# Reading a Minibinder's Interface with an OB Domain

A phenylalanine on one of the target's strands is the landmark of this site, with the binder's aromatic side chains gathered around it. The target is an OB domain-containing protein from *Macrostomum lignano*, and the design is an 85-residue minibinder.

Target sequence: MSHQFVHLKDLRPMQKNVNVHFIVLEVYDPTRTKDGNEVRNVSIADRTGRMTLALWNDHGRQVHPGDICRVLNGLTTVFKQEMTLNVGKNGELQKTGDFMMVFSEKPNLSEMTPDMLAKMQEMNAAKAAPQSGSGGAPSAGRARGGPSFSSGWGKT

Starting binder: DDFIFAAFGGSPEFYLRVFEKIISNPELLEEWKRNGYLYEFIANLAVMGEDGMDVLNKMEKIASEPEVKRVVEEAKKLYEEFESQ

Structure prediction before any mutation:
Amino acid sequence: MSHQFVHLKDLRPMQKNVNVHFIVLEVYDPTRTKDGNEVRNVSIADRTGRMTLALWNDHGRQVHPGDICRVLNGLTTVFKQEMTLNVGKNGELQKTGDFMMVFSEKPNLSEMTPDMLAKMQEMNAAKAAPQSGSGGAPSAGRARGGPSFSSGWGKT
Amino acid sequence: DDFIFAAFGGSPEFYLRVFEKIISNPELLEEWKRNGYLYEFIANLAVMGEDGMDVLNKMEKIASEPEVKRVVEEAKKLYEEFESQ
Repeated sequence: MSHQFVHLKDLRPMQKNVNVHFIVLEVYDPTRTKDGNEVRNVSIADRTGRMTLALWNDHGRQVHPGDICRVLNGLTTVFKQEMTLNVGKNGELQKTGDFMMVFSEKPNLSEMTPDMLAKMQEMNAAKAAPQSGSGGAPSAGRARGGPSFSSGWGKT
Repeated sequence: DDFIFAAFGGSPEFYLRVFEKIISNPELLEEWKRNGYLYEFIANLAVMGEDGMDVLNKMEKIASEPEVKRVVEEAKKLYEEFESQ
């Protein structure tokens, strides 16, 4: 029943059950999966910054720039060192208004901080042992900072 | 472009299909291992509840390379850590 809302800046990688309120800044063109689903990246913001929300199918077709929305029980994912908000199977997207909301386009909160990247690499236990090991340790293994983040994120 | 969808947390079954494509393409799998994308991709499943864990179990059964198996195991540990809180 009660939802504890946070600001976009408070989101952490690989976090579930997040509740956020935001304005839609831009809805990008859809990309279609081979399974017939479509997904859109959506730029969203609140007063703490902007980030990317991924919306599937009808959710992506129903939002427009200027919409004020909330995501309940959403989750965050990481790919190529970018954090993205998702509604998820158990989450909800709701339009709550269409008047101006105070927001900031900076910083880009989808960009992971150095601390977040380092923690993800710690979790990944870096396969890059090229000095001590043999094999194809990734030389461009920028997946440093592997996510043990989820074990600590519930305190925020 | 199908791989950009790895940031999408709404369809754990979709992750399995992408995973199957990745493990069947040696050049792509090496790129993902090298850049750490493999870990990011698989670990996302840890926040998707039981459906995410079900997919992790399926990935474990079809993974053959030691590093891929290790990454799947790490994601399952992450799921368990999250659920124990």

Every structure and every effect on binding here is computed, not measured.

The landmark is target Phe79, met at the start by binder Ala6, Trp32, Tyr37, Glu40 and Phe41. The binder's fourth helix lies against the target's strands and also reaches its helical residues Met123 and Asn124. Each trial mutates the parent sequence, meaning the best design so far, and only an improvement is carried forward.

## Trial 1: Y39F

Q: Is the Y39F variant a poorer binder than the parent sequence?

A: No, it is predicted to be a better one. Binder Tyr39, in helix 4, rests against target Met123 and Asn124. Phenylalanine keeps both neighbours and adds Met120. Without its hydroxyl, the ring probably suits this methionine-rich patch better. Y39F joins the parent sequence.

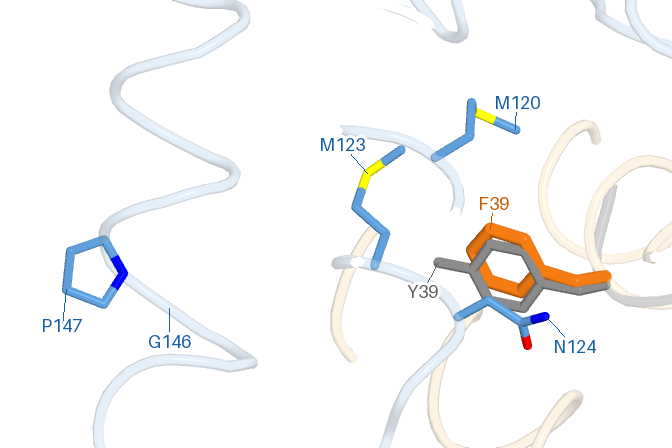
Y39F, with the old side chain in gray, the new one in orange, and target residues including Met120, Met123 and Asn124 in blue. These views use one predicted model apiece and draw its polar contacts as dashes; only those that persist from model to model count as bonds in the text.

## Trial 2: A6I

Q: What's the binding verdict on A6I?

A: Unfavorable: weaker predicted binding. In the new parent sequence, Ala6 of helix 1 makes no consistent contact with the target. Isoleucine only grazes target Phe79, so its bulk buys little, though the contacts do not explain the loss.

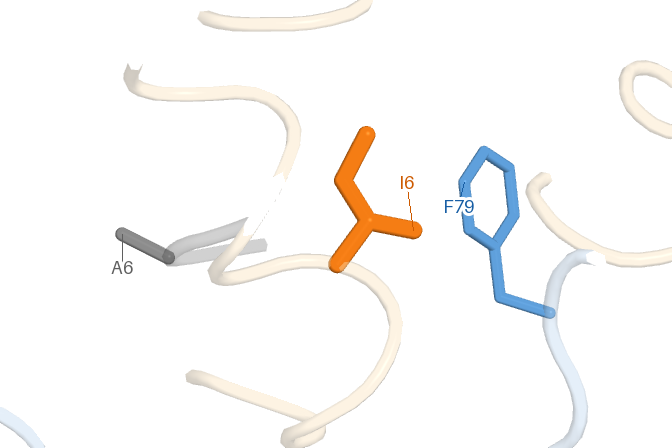
A6I beside target Phe79, with the old binder laid onto the new pose.

## Trial 3: A43W

Q: A43W would impair recognition of the target. True?

A: True, the model predicts impaired recognition. Ala43, in binder helix 4, sits against target Met14. Tryptophan also reaches target Met123 and Asn124, but the binder shifts, and its Phe39 and Leu78 lose Met123. The large ring seems to displace useful neighbours. New contacts from binder Phe5 to target Val39, and binder Phe8 to target Asn41, do not compensate.

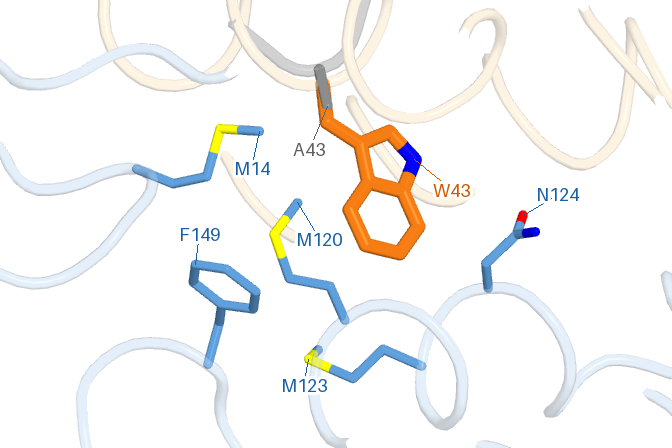
A43W among target Met14, Met120, Met123 and Asn124.

## Trial 4: F8A

Q: Does F8A make a poorer binder than the parent sequence?

A: No, the two are computed to be roughly equivalent. Phe8, in a binder loop, hydrogen-bonds through its backbone to target Trp56, whereas alanine just brushes target Trp56 and Asn86. The ring appears dispensable, but with no gain, the parent sequence keeps it.

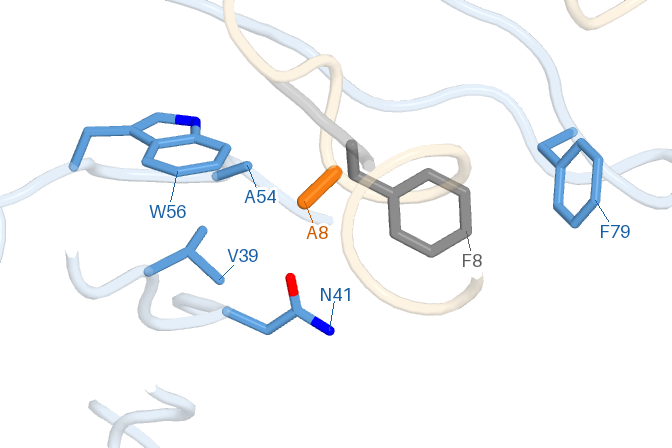
F8A with target Val39, Asn41, Ala54, Trp56 and Phe79.

## Trial 5: A6I and F8A

Q: What's the verdict on A6I together with F8A?

A: Indifferent: no real change in predicted binding. Binder Ile6 finds no stable partner, Ala8 skims target Asn86, and binder Phe5 picks up target Val39. The cost of A6I alone disappears, perhaps because a smaller residue at position 8 lets this segment adjust. The pair is not kept.

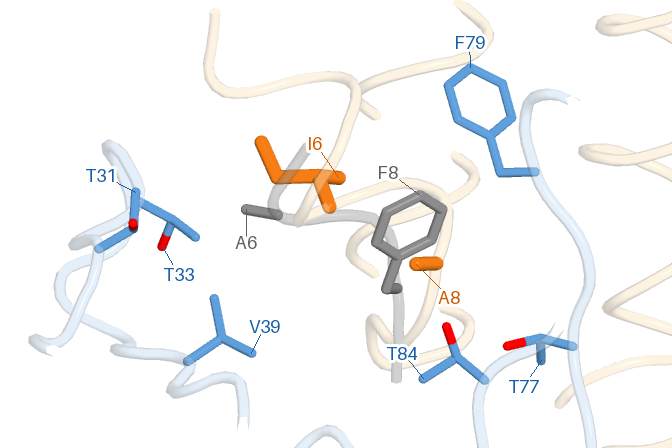
A6I and F8A with target Thr31, Thr33, Val39, Thr77, Phe79 and Thr84.

## Trial 6: E40D

Q: E40D would impair recognition. True?

A: True, recognition is expected to suffer. Glu40, in binder helix 4, lies along target Val78 and Phe79 and hydrogen-bonds to the backbone of Lys80 and Gln81. Aspartate retains only Val78, the pose moves, and binder Phe39 loses target Met120. The charge is unchanged, so the shorter side chain probably cannot reach that target loop.

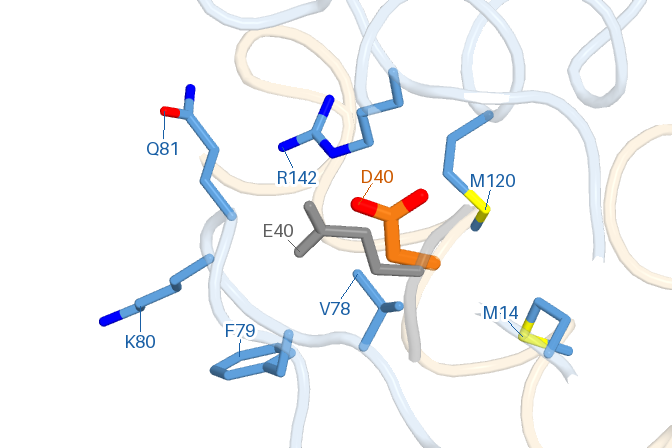
E40D with target Val78, Phe79, Lys80, Gln81 and Met120.

## Trial 7: E40L

Q: Is the E40L variant a poorer binder than the parent sequence?

A: Yes, it is predicted to be far poorer. Leucine's side chain cannot accept the hydrogen bonds that binder Glu40 makes with the target backbone. The binder can no longer be placed reliably, so its contacts are unknown, but a lost anchor is a plausible cause.

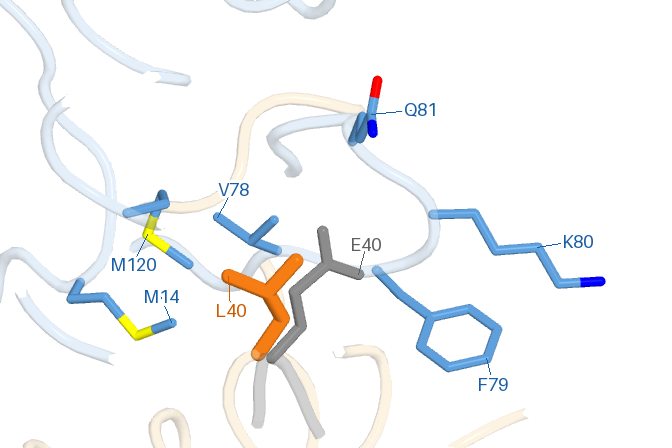
E40L laid onto the earlier design's pose, near target Val78, Phe79, Lys80 and Gln81.

## Trial 8: K21I

Q: What's the binding verdict on K21I?

A: Unfavorable: modelled binding weakens. Lys21, in binder helix 2, sits close to target Lys34, another positive charge. Isoleucine removes that apparent repulsion and makes only glancing contact with Lys34. The contacts leave this loss unexplained.

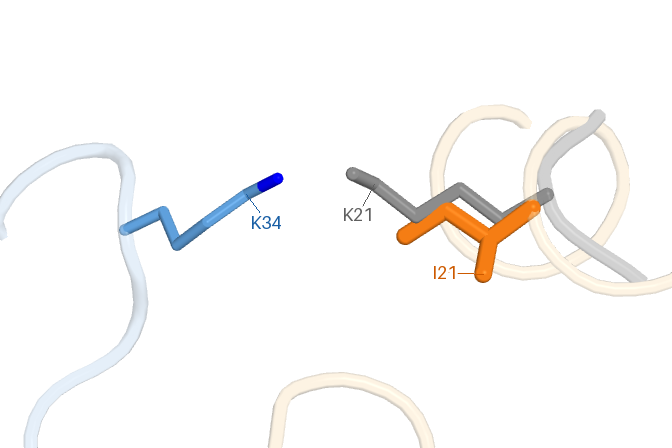
K21I beside target Lys34.

## Trial 9: E40R

Q: E40R would impair recognition of the target. True?

A: True, and the predicted damage is large. Arginine is longer than binder Glu40, opposite in charge, and a hydrogen-bond donor. It is probably a poor match for the backbone NH groups of target Lys80 and Gln81, although no trustworthy pose emerges to show this.

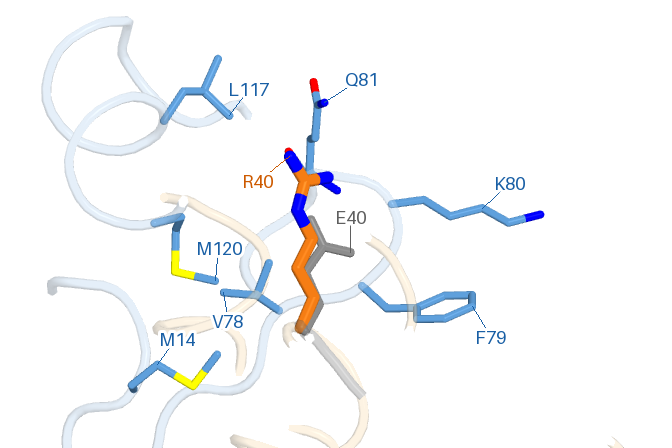
E40R laid onto the earlier design's pose, near target Phe79, Lys80, Gln81 and Met120.

## Trial 10: E40Q

Q: Does E40Q give a poorer binder than the parent sequence?

A: Yes, a much poorer one in the prediction. Glutamine keeps target Val78 and the hydrogen bonds to the Lys80 and Gln81 backbone, but trades Phe79 for Met120 as the binder shifts. Those bonds alone are evidently insufficient. Taken with aspartate, leucine and arginine, this suggests that position 40 needs both glutamate's charge and its reach.

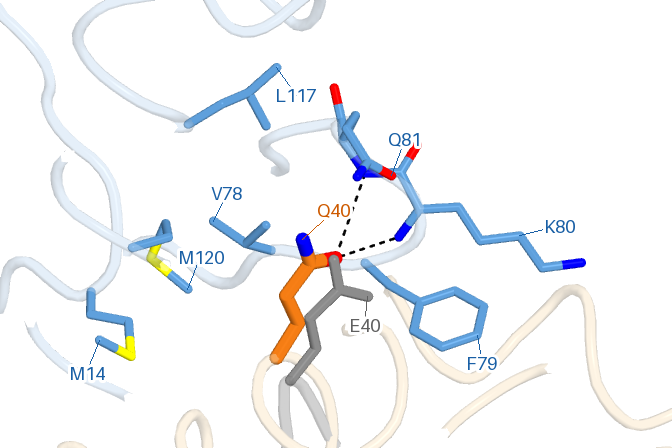
E40Q with target Val78, Phe79, Lys80, Gln81 and Met120.

## Trial 11: V47I

Q: What's the verdict on V47I?

A: Indifferent: computed binding hardly changes. Valine and isoleucine both nestle against target Met14 and Leu75 from binder helix 4, and elsewhere binder Phe82 gains target Phe149. This hydrophobic patch seems to tolerate an extra carbon without rewarding it. Val47 stays.

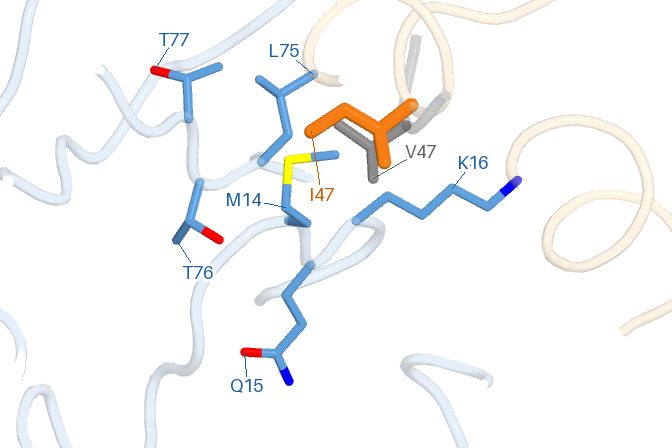
V47I with target Met14, Lys16, Leu75 and Thr77.

## Trial 12: A6K

Q: A6K would impair recognition. True?

A: True, according to the prediction. Where binder Ala6 has no lasting contact, lysine manages only a light touch on target Trp56. It may bring a charge near the interface with no partner to offset it.

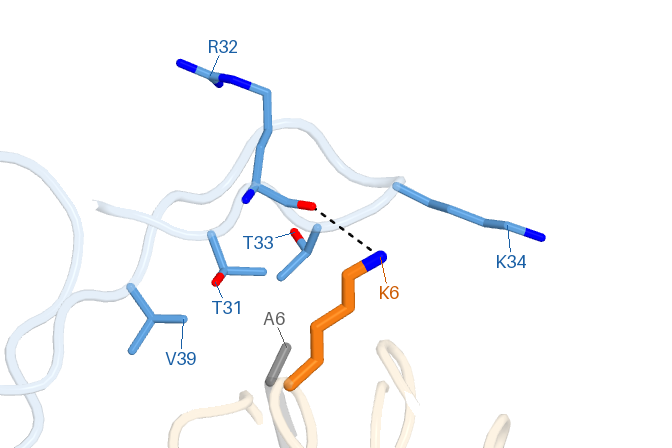
A6K with target Thr31, Arg32, Thr33, Lys34 and Val39.

## Trial 13: A6I and S11P

Q: Is the variant with A6I and S11P a poorer binder than the parent sequence?

A: No, it is predicted to be about equivalent. Neither binder Ala6 nor the loop residue Ser11 engages the target steadily. Now Ile6 meets target Phe79, Pro11 leans on target Trp56, and binder Phe8 gains target Asn41. Since A6I alone is unfavorable, proline may be offsetting its cost. Neither mutation is kept.

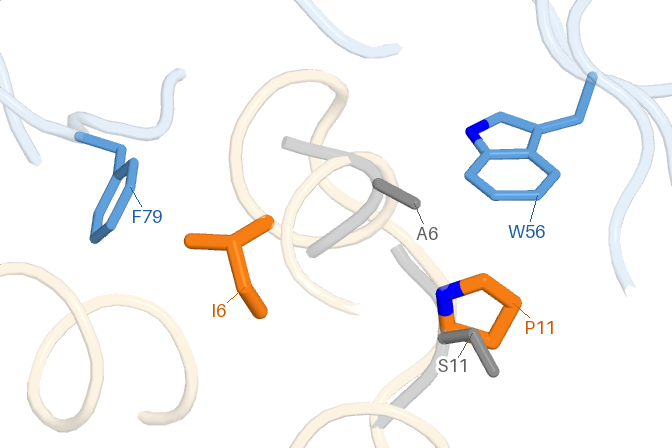
A6I and S11P with target Trp56 and Phe79, the old binder laid onto the new pose.

## Trial 14: F39L

Q: What's the binding verdict on F39L?

A: Unfavorable: much weaker predicted binding. Leucine holds target Met123 and Asn124 but loses Met120, which binder Glu40 now touches. Binder Arg70 also loses its hydrogen bonds to target Asn124. With phenylalanine ahead of both tyrosine and leucine, this patch appears to prefer a nonpolar aromatic ring.

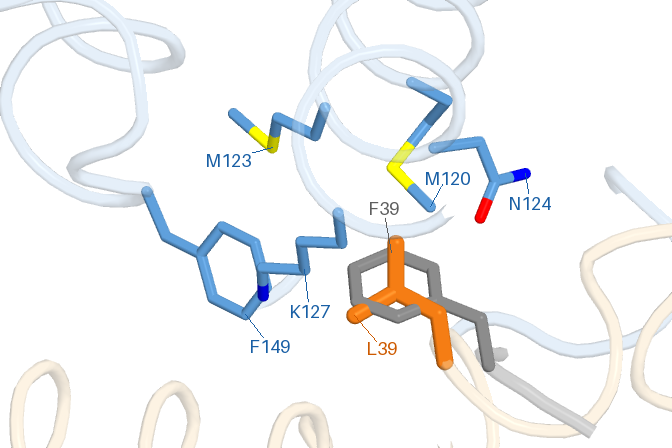
F39L among target Met120, Met123, Asn124 and Lys127.

## Trial 15: F8A and S11P

Q: F8A with S11P would impair recognition. True?

A: Not true; predicted recognition improves greatly, and both mutations are kept. Binder Ala8 retains the backbone hydrogen bond to target Trp56, and now both touches and hydrogen-bonds to target Asn86. Pro11, unlike serine, settles against target Asn37 and Trp56. The pose shifts, bringing binder Phe3 onto target Val39, Arg40 and Asn41.

F8A alone changes little, so proline matters here, but S11P is never tested alone. Perhaps proline stiffens the loop while alanine lets its backbone approach the target.

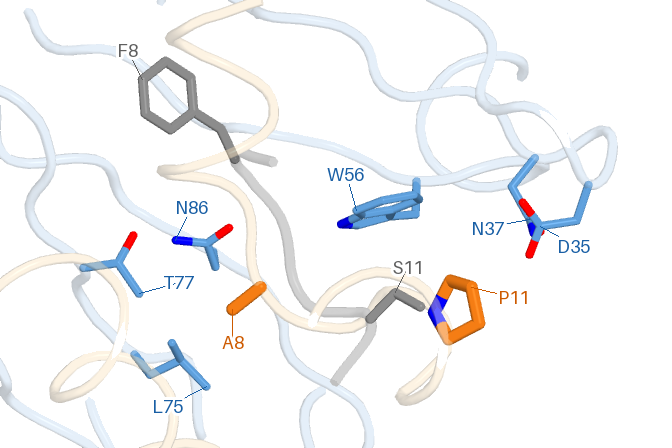
F8A and S11P with target Asn37, Trp56 and Asn86, the old binder laid onto the new pose.

## What this target wants

The best design carries F8A, S11P and Y39F. It is predicted to bind far better than the starting binder, with a confidently modelled interface.

Final sequence: DDFIFAAAGGPPEFYLRVFEKIISNPELLEEWKRNGYLFEFIANLAVMGEDGMDVLNKMEKIASEPEVKRVVEEAKKLYEEFESQ

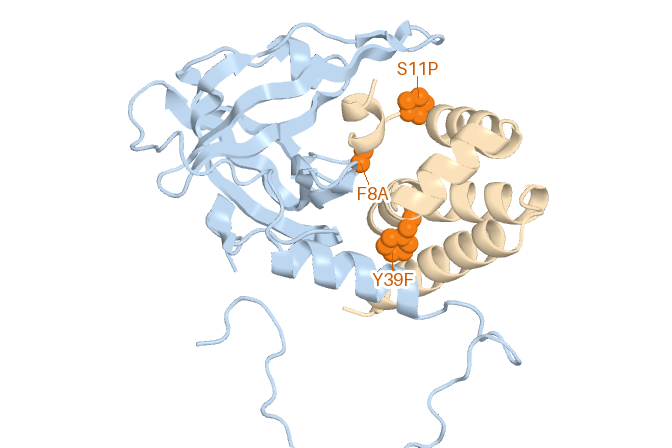
The final complex, with the target in pale blue, the binder in pale orange, and the side chains changed by F8A, S11P and Y39F as orange spheres.

The predictions favor an interface built on binder helix 4. Position 40 wants glutamate, reaching the backbone of target Lys80 and Gln81, and position 39 wants phenylalanine against target Met120, Met123 and Asn124. Alanine suits position 43, and either valine or isoleucine serves at 47. In the binder's loop, the predictions favor a small Ala8 paired with a rigid Pro11 beside target Trp56. Binder Phe5, Trp32, Tyr37 and Phe41 surround target Phe79 in the final model, though no trial tests them.

The predictions argue against changing the length or charge of binder Glu40, replacing the ring at 39 with leucine, or crowding 43 with tryptophan. They also disfavor isoleucine or lysine as a lone change at 6, and isoleucine at 21, even though it removes an apparent charge repulsion.